Engineer: How does a helical minibinder hold on to a surface of strands, where oily side chains lie among polar and charged ones? The target is large ribosomal subunit protein bL21 from Blattabacterium.

Target sequence: MTYAIANIKNKQFKLIENQYIYVPHVSSNVGEIILLDQVFLFHKEGELFLGNPFLEEINVKIEVLQHVKGKKIIIFKKKRRKGYQVKNGFRPLFSKIKIISFLEKKQEKK

Starting binder: DKKRITIRIWNIIRIVMVLLEDPDEDSIEVLFKLLRKALKLVEEVNSKELFSIIYRLIEKVKEIEIEIKKKNQ

Computed backbone of the complex, before any changes:
Amino acid sequence: MTYAIANIKNKQFKLIENQYIYVPHVSSNVGEIILLDQVFLFHKEGELFLGNPFLEEINVKIEVLQHVKGKKIIIFKKKRRKGYQVKNGFRPLFSKIKIISFLEKKQEKK
Amino acid sequence: DKKRITIRIWNIIRIVMVLLEDPDEDSIEVLFKLLRKALKLVEEVNSKELFSIIYRLIEKVKEIEIEIKKKNQ
Repeated sequence: MTYAIANIKNKQFKLIENQYIYVPHVSSNVGEIILLDQVFLFHKEGELFLGNPFLEEINVKIEVLQHVKGKKIIIFKKKRRKGYQVKNGFRPLFSKIKIISFLEKKQEKK
Repeated sequence: DKKRITIRIWNIIRIVMVLLEDPDEDSIEVLFKLLRKALKLVEEVNSKELFSIIYRLIEKVKEIEIEIKKKNQ
């Protein structure tokens, strides 16, 4: 089984080829291809590659499929004095992405 | 030095925690490999706290391994 563990927006995800996942909103447009370079671990057919902290030779190619809003979260701003309350609605943004492939860079010729 | 080794240990623990979110048979083998590597590093820094953390994680993986084997029967 082949997969990687990488950072996306400071959160760690297990990434499997051809899988769809939701992550914190990324600024790229729908249809754009992004290369993830903060890869902690790469596992390929029983071989384990562990970064310190990141693997320089592995990138993960992903595609942004859509941007969605999560559940509405209400944020209150209160003052200690009575009579002031501010109610703000907030919906966290997520991006649906597809894991396209793993890019294994060859370092130097032999 | 012990500070650099400690950082490596915590990076391994982080990865272990990710894999423990949804473990399967493949994950079990990887988890044991990672925890054995972490244990050797903890021996170098000789931290009782890190030993305790790693041993608890090993026991957790053993429990999950038993449950996965039962489901595959």

Analyst: All structures and binding effects here are computed estimates that await experimental confirmation. The binder's first helix lies against the target's Y3, I5, Q12, K14, F40, L41, L50 and N52, while its second meets L41, H43, G46, L48 and L50. Each step mutates the binder and is compared with the working design, the best one so far.

Engineer: Take I to L at position 12 in the first helix and E to R at position 29 in the second. I12 rests on the target's L50, and E29 has no lasting contact.

Analyst: The pair is inferior by the score and is dropped. L12 still meets the target's L50, and R29 grazes its H43 and G46. Binder V18 gains the target's K14, but the second helix loses contacts with target residues H43, G46 and L48, suggesting that it sits less snugly.

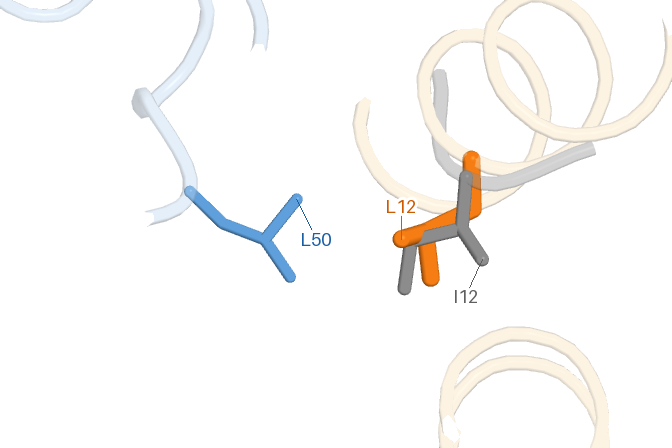
I to L at position 12 beside the target's L50, with the old side chain gray, the new one orange and the target blue. Only one of the repeated predictions is pictured each time, with dashes for its possible hydrogen bonds; the description keeps to bonds found in a majority of the models.

Engineer: What about R to P at position 8, I to Y at position 15 and L to F at position 34? R8 touches the target's N52, I15 its F40 and L41, and L34 its L41, L48 and L50.

Analyst: By the score this is far inferior, and no reliable bound arrangement emerges. Proline may disrupt the first helix, and the aromatic rings may crowd the hydrophobic patch, but their effects cannot be separated.

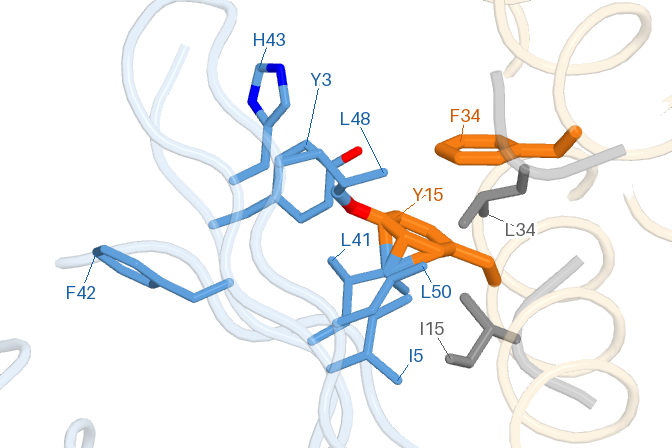
I to Y at position 15 and L to F at position 34, with the target's L41, L48 and L50.

Engineer: Consider I to E at position 15, L to W at position 19 and K to H at position 33. I15 covers the target's F40 and L41, L19 its Y3, I5 and K14, and K33 hydrogen bonds to its G46 backbone.

Analyst: That combination is much inferior by the score, leaving the binder's placement uncertain. Burying a charged glutamate against oily residues is a plausible cost, as is tryptophan's bulk.

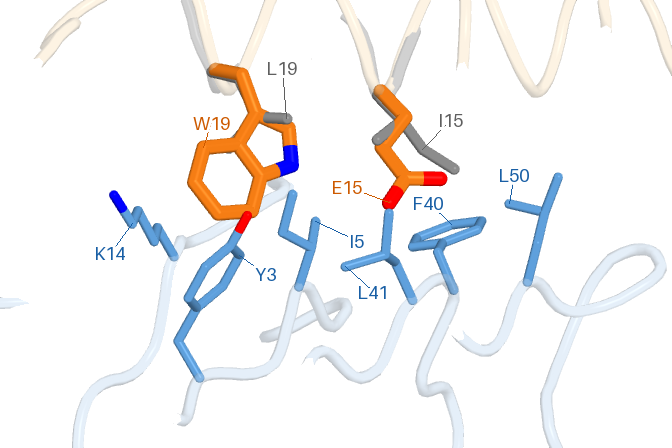
I to E at position 15 and L to W at position 19, overlaid on the earlier pose near the target's Y3, I5, F40 and L41.

Engineer: Suppose side chains shrink, with R to G at position 8 and V to A at position 30. R8 lies against the target's N52, and V30 against its H43 and L48.

Analyst: The result is far inferior by the score, with no dependable docking. Glycine can loosen a helix, and alanine may cover the target's L48 poorly.

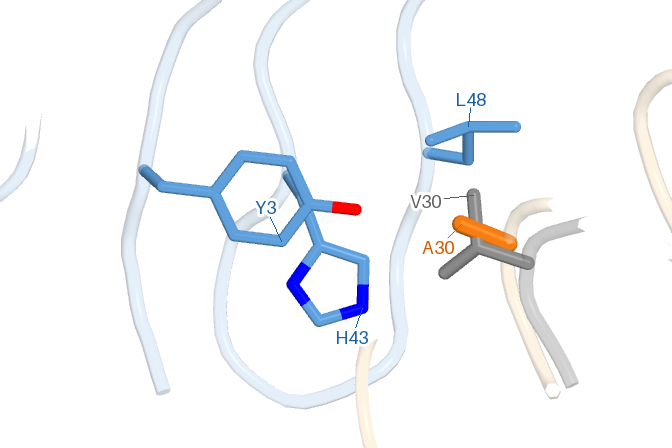
V to A at position 30, with the target's Y3, H43 and L48.

Engineer: And V to A at position 18, V to I at position 30 and K to P at position 33? V18 touches the target's I5, V30 its H43 and L48, and K33 its G46 backbone.

Analyst: Greatly inferior by the score, so the start remains the working design. The complex is too uncertain to read contacts from. Proline lacks lysine's hydrogen bond donors and may kink the second helix, though either valine mutation could contribute.

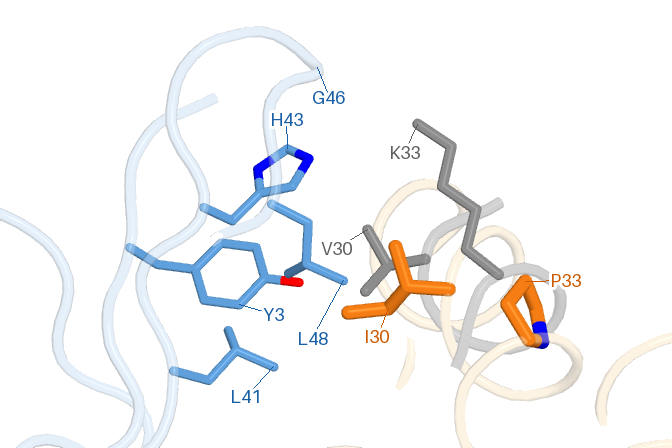
V to I at position 30 and K to P at position 33, near the target's H43, G46 and L48.

Engineer: Next are N to I at position 11 and R to Q at position 14, both in the first helix. N11 only brushes the target's P53, while R14 leans on its Q12.

Analyst: This step is superior by the score, and both mutations enter the working design. I11 settles against the target's F40 and P53, whereas Q14 just skims its Q12. Adding a hydrophobic side chain beside those two rings is the likelier explanation, although neither mutation appears alone.

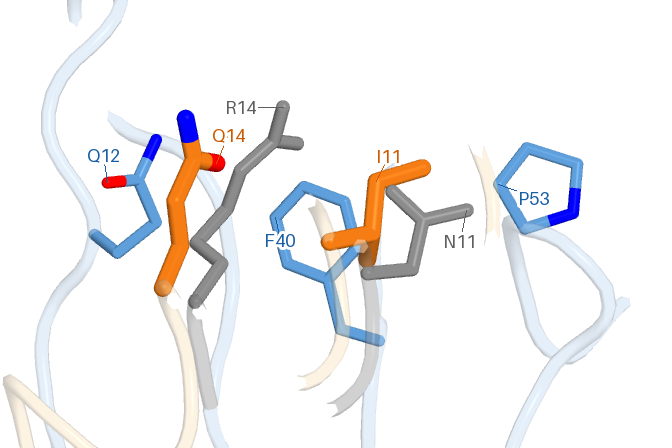
N to I at position 11 and R to Q at position 14, with the target's Q12, F40 and P53.

Engineer: How about I to P at position 7, I to L at position 15 and E to K at position 59? I15 meets the target's F40 and L41. I7 in the first helix and E59 in the third have no persistent contacts.

Analyst: The score rates this superior, and all three carry forward. L15 keeps the target's F40 and L41 and also reaches its I5, while P7 and K59 stay off the interface. Leucine branches farther from the backbone than isoleucine, which may fit this patch better, but the other mutations could matter too.

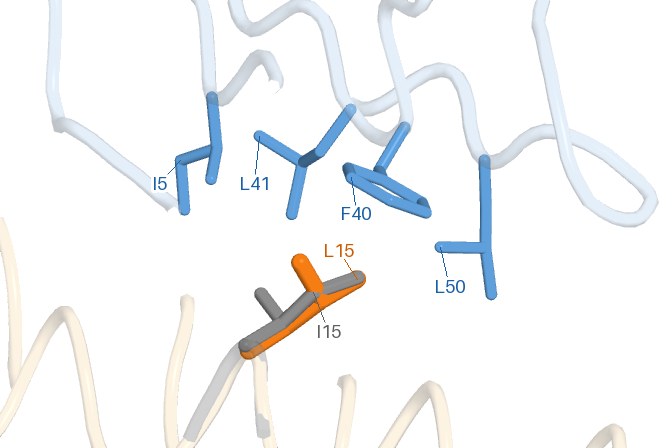
I to L at position 15 among the target's I5, F40, L41 and L50.

Engineer: Now take I to L at position 11 and L to Q at position 19. I11 currently rests on the target's F40, and L19 on its Y3, I5 and K14.

Analyst: It is far inferior by the score. Yet L11 touches the target's F40 and P53, and Q19 meets its Y3 and I5, hydrogen bonding to Y3. Binder D26 also gains the target's M1, and binder S27 bonds to its K14. These contacts do not readily explain the drop; partly burying a polar amide may cost more than the bonds repay.

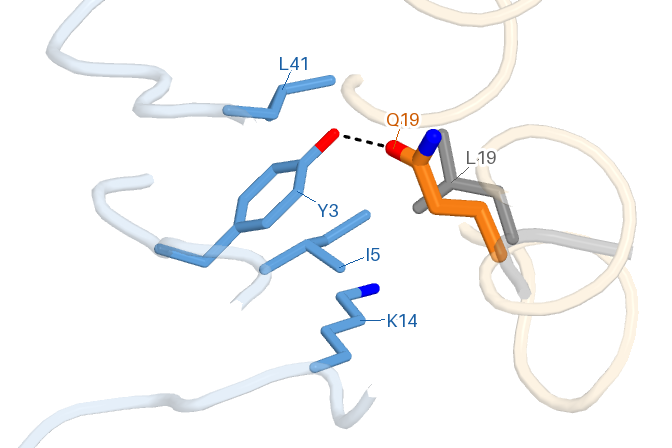
L to Q at position 19, with the target's Y3, I5 and K14.

Engineer: What follows from Q to H at position 14 and V to D at position 18? Q14 now hydrogen bonds to the target's Q12, and V18 touches its I5 and Q12.

Analyst: A design much inferior by the score, without a trustworthy binding geometry. Aspartate would probably have to shed water beside the target's I5, and histidine may not reproduce glutamine's bond.

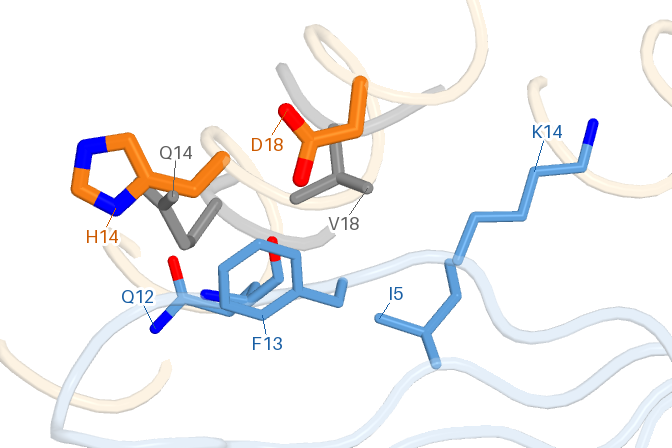
V to D at position 18 and Q to H at position 14, near the target's I5, Q12 and K14.

Engineer: Consider V to Q at position 18, L to R at position 19, L to Y at position 34 and K to Y at position 37. V18 and L19 together cover the target's Y3, I5, Q12 and K14. L34 meets its L41 and L50, and K37 its L50.

Analyst: By the score, this set is greatly inferior. The prediction cannot place the binder with confidence. Three aliphatic contacts become larger and more polar at once, which probably spoils both shape and chemistry.

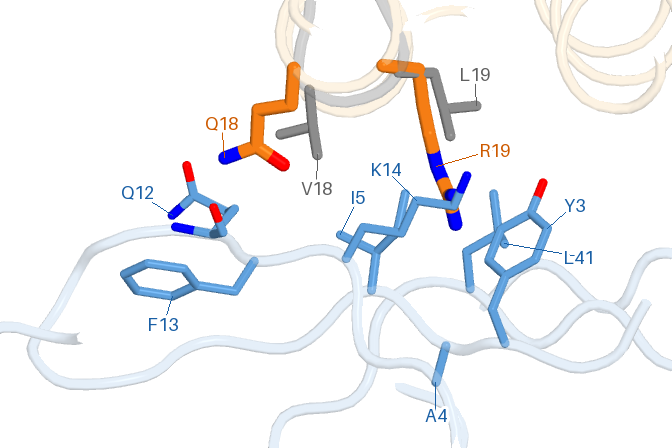
V to Q at position 18 and L to R at position 19, overlaid on the earlier pose beside the target's Y3, I5, Q12 and K14.

Engineer: What of K to M at position 3, I to G at position 9 and L to M at position 15? Of these first-helix residues, only L15 steadily touches the target, at I5, F40 and L41.

Analyst: They come out far inferior by the score, with the bound position unresolved. Flexible methionine may fill the patch less well than leucine, or glycine may weaken the helix that presents it.

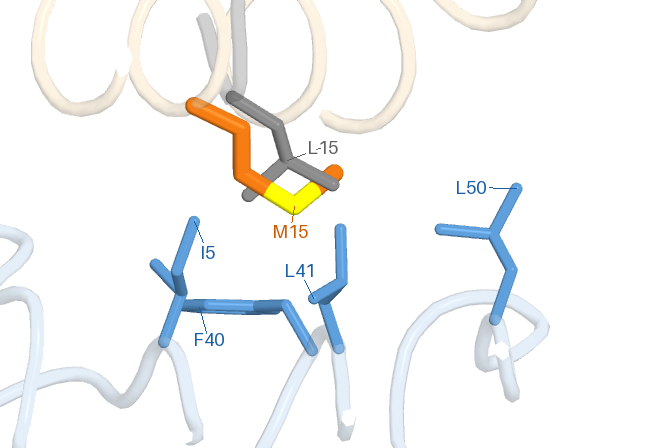
L to M at position 15, with the target's I5, F40 and L41.

Engineer: Then Q to N at position 14, D to Y at position 24 and L to F at position 34? Q14 bonds to the target's Q12, D24 in a loop grazes its K14, and L34 contacts its L41 and L50.

Analyst: The score marks this as much inferior, and no credible interface appears. Asparagine may be too short for the bond. Both steps with phenylalanine at position 34 fare badly, which suggests crowding without isolating it.

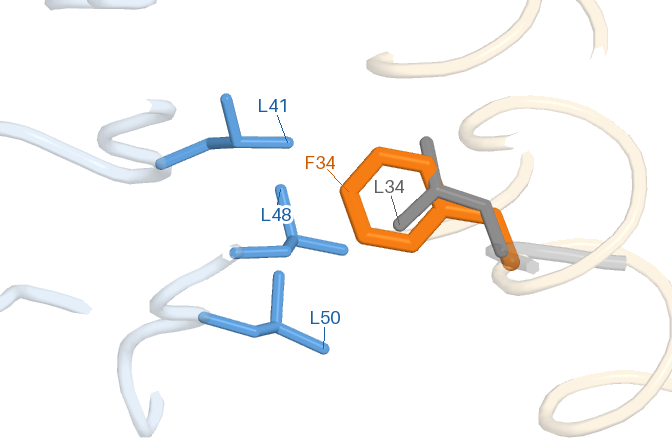
L to F at position 34 beside the target's L41, L48 and L50.

Engineer: Take D to S at position 1, R to M at position 8, M to R at position 17 and S to D at position 27. R8 meets the target's N52, and S27 in the second helix lightly touches its K14. D1 and M17 have no stable target partners.

Analyst: This is superior by the score, and all four join the working design. M8 keeps the target's N52 and adds its L50. D27 forms a salt bridge with the target's K14 and a hydrogen bond with its Y3, while S1 and R17 remain uninvolved. Extra hydrophobic cover at one end and charge pairing at the other may both help.

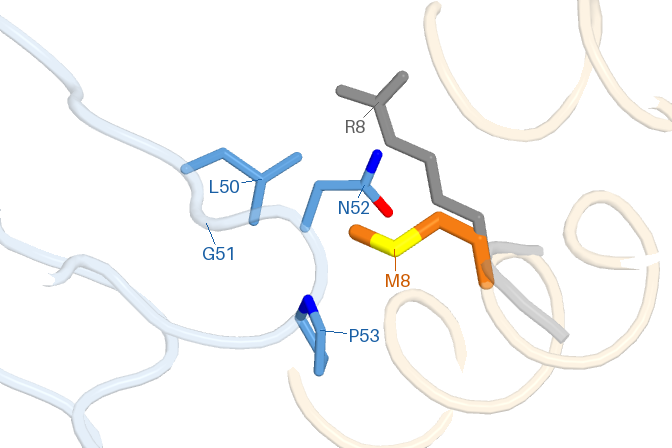
R to M at position 8, with the target's L50, G51, N52 and P53.

Engineer: How do L to S at position 19 and D to E at position 26 fare? L19 covers the target's Y3, I5 and K14, and D26 just reaches its M1.

Analyst: They are inferior by the score and are not kept. E26 bonds to the target's M1 backbone and lies against M1 and H43, and binder K33 bonds to the target's G46 backbone. However, S19 scarcely reaches the target's I5, and binder D27 loses its bond to the target's Y3. The new polar contacts apparently cannot make up for those losses.

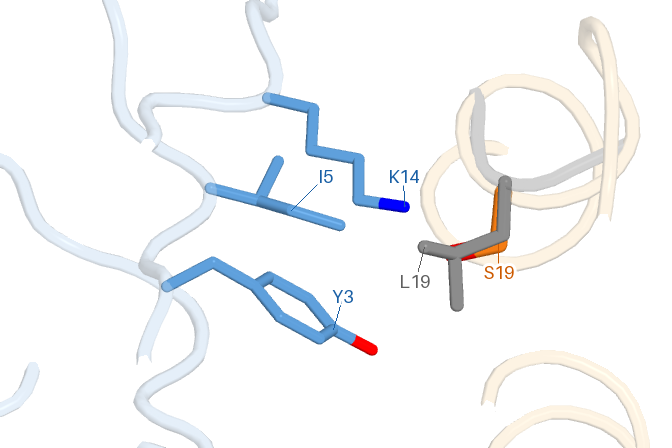
L to S at position 19 near the target's Y3, I5 and K14.

Engineer: What about E to A at position 67, K to R at position 70 and K to A at position 71? All sit in the third helix without sustained target contact.

Analyst: The variant is about level by the score, so the working design stands. The new side chains do not engage the target either, which probably explains the indifference.

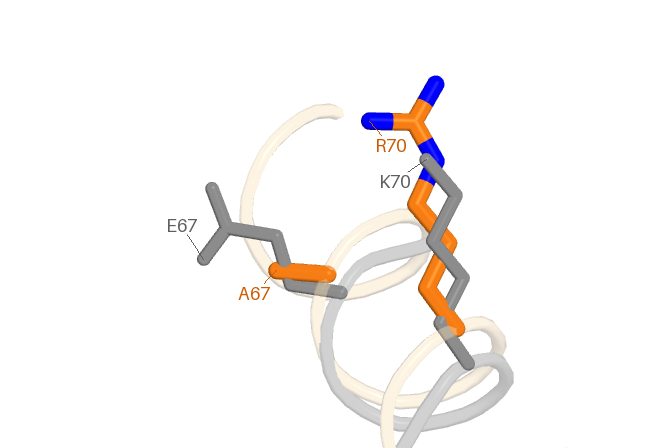
E to A at position 67 and K to R at position 70, with no target residue near enough to draw.

Engineer: Consider L to F at position 15, V to A at position 18, V to T at position 30 and L to K at position 34. L15 touches the target's I5, F40 and L41, and V18 its I5, Q12 and K14. V30 meets its H43 and L48, and L34 its L41 and L50.

Analyst: Far inferior by the score, with no convincing fit. The first helix's contacts change size while the second gains a hydroxyl and a charge facing target leucines, so both helices may lose their seating.

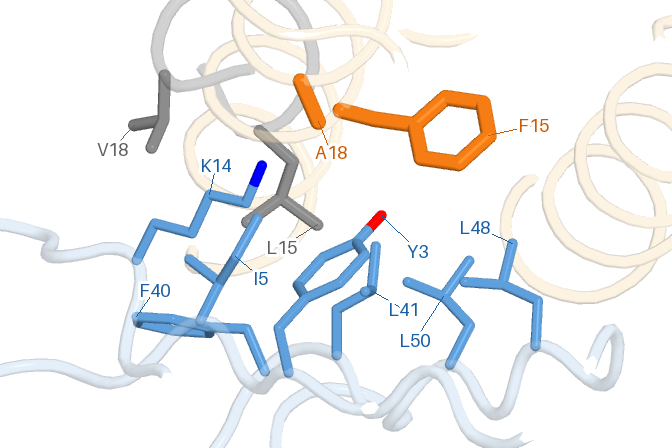
L to F at position 15 and V to A at position 18, with the target's I5, K14, F40 and L41.

Engineer: And L to Y at position 15 with V to L at position 18? Both old residues touch the target's I5, with L15 also on its F40 and L41, and V18 on its Q12 and K14.

Analyst: The pair is greatly inferior by the score, and its placement is unreliable. Enlarging side chains on neighboring helical turns may push the binder off the strands.

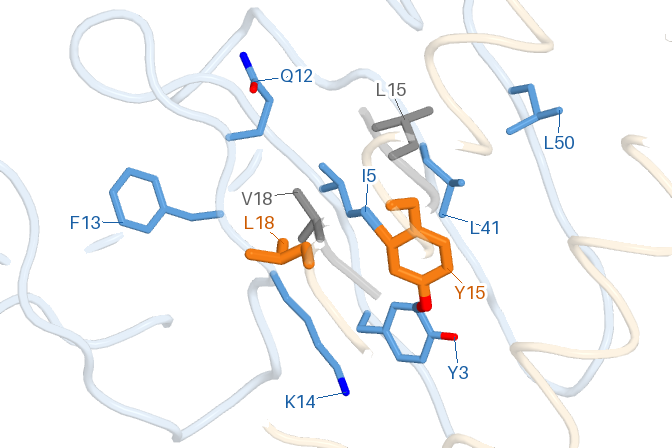
L to Y at position 15 and V to L at position 18, near the target's I5, Q12, K14 and L41.

Engineer: Which design is best overall?

Analyst: The working design carrying S1, P7, M8, I11, Q14, L15, R17, D27 and K59. It is far superior to the start by the score, and its interface is predicted with confidence.

Final binder: SKKRITPMIWIIIQLVRVLLEDPDEDDIEVLFKLLRKALKLVEEVNSKELFSIIYRLIKKVKEIEIEIKKKNQ

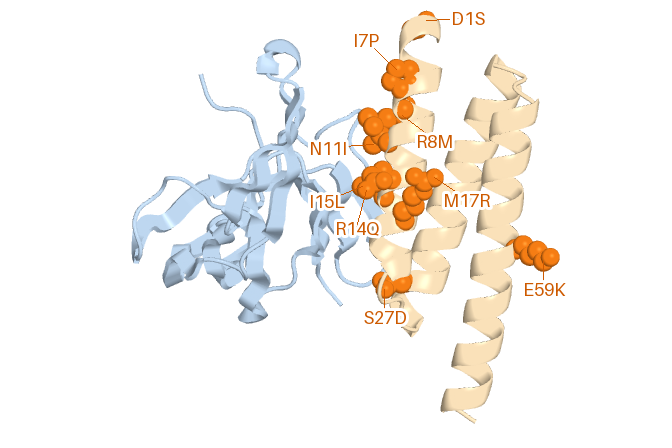
The final complex, with the target pale blue, the binder pale orange and side chains that differ from the start as orange spheres.

Engineer: What does this target want from a binder?

Analyst: The predictions favor a closely fitted aliphatic face. At its center, binder L15 spans the target's I5, F40 and L41, with compact V18 on its I5 and L19 over its Y3, I5 and K14. Binder M8, I11 and I12 extend the cover across the target's F40 and L50, while V30 and L34 seat the second helix on its H43, L48, L41 and L50. At the rim, they favor matched polar groups: glutamine at position 14 for the target's Q12, and aspartate at position 27 for its K14 and Y3.

They disfavor designs with aromatic or charged residues at positions 15 and 34, polar replacements at 18 and 19, or resized valines at 18 and 30. Glycine and proline along the contacting stretches of helix also look risky, although proline is tolerated at position 7. Because the mutations come in groups, each preference is an inference about predicted binding.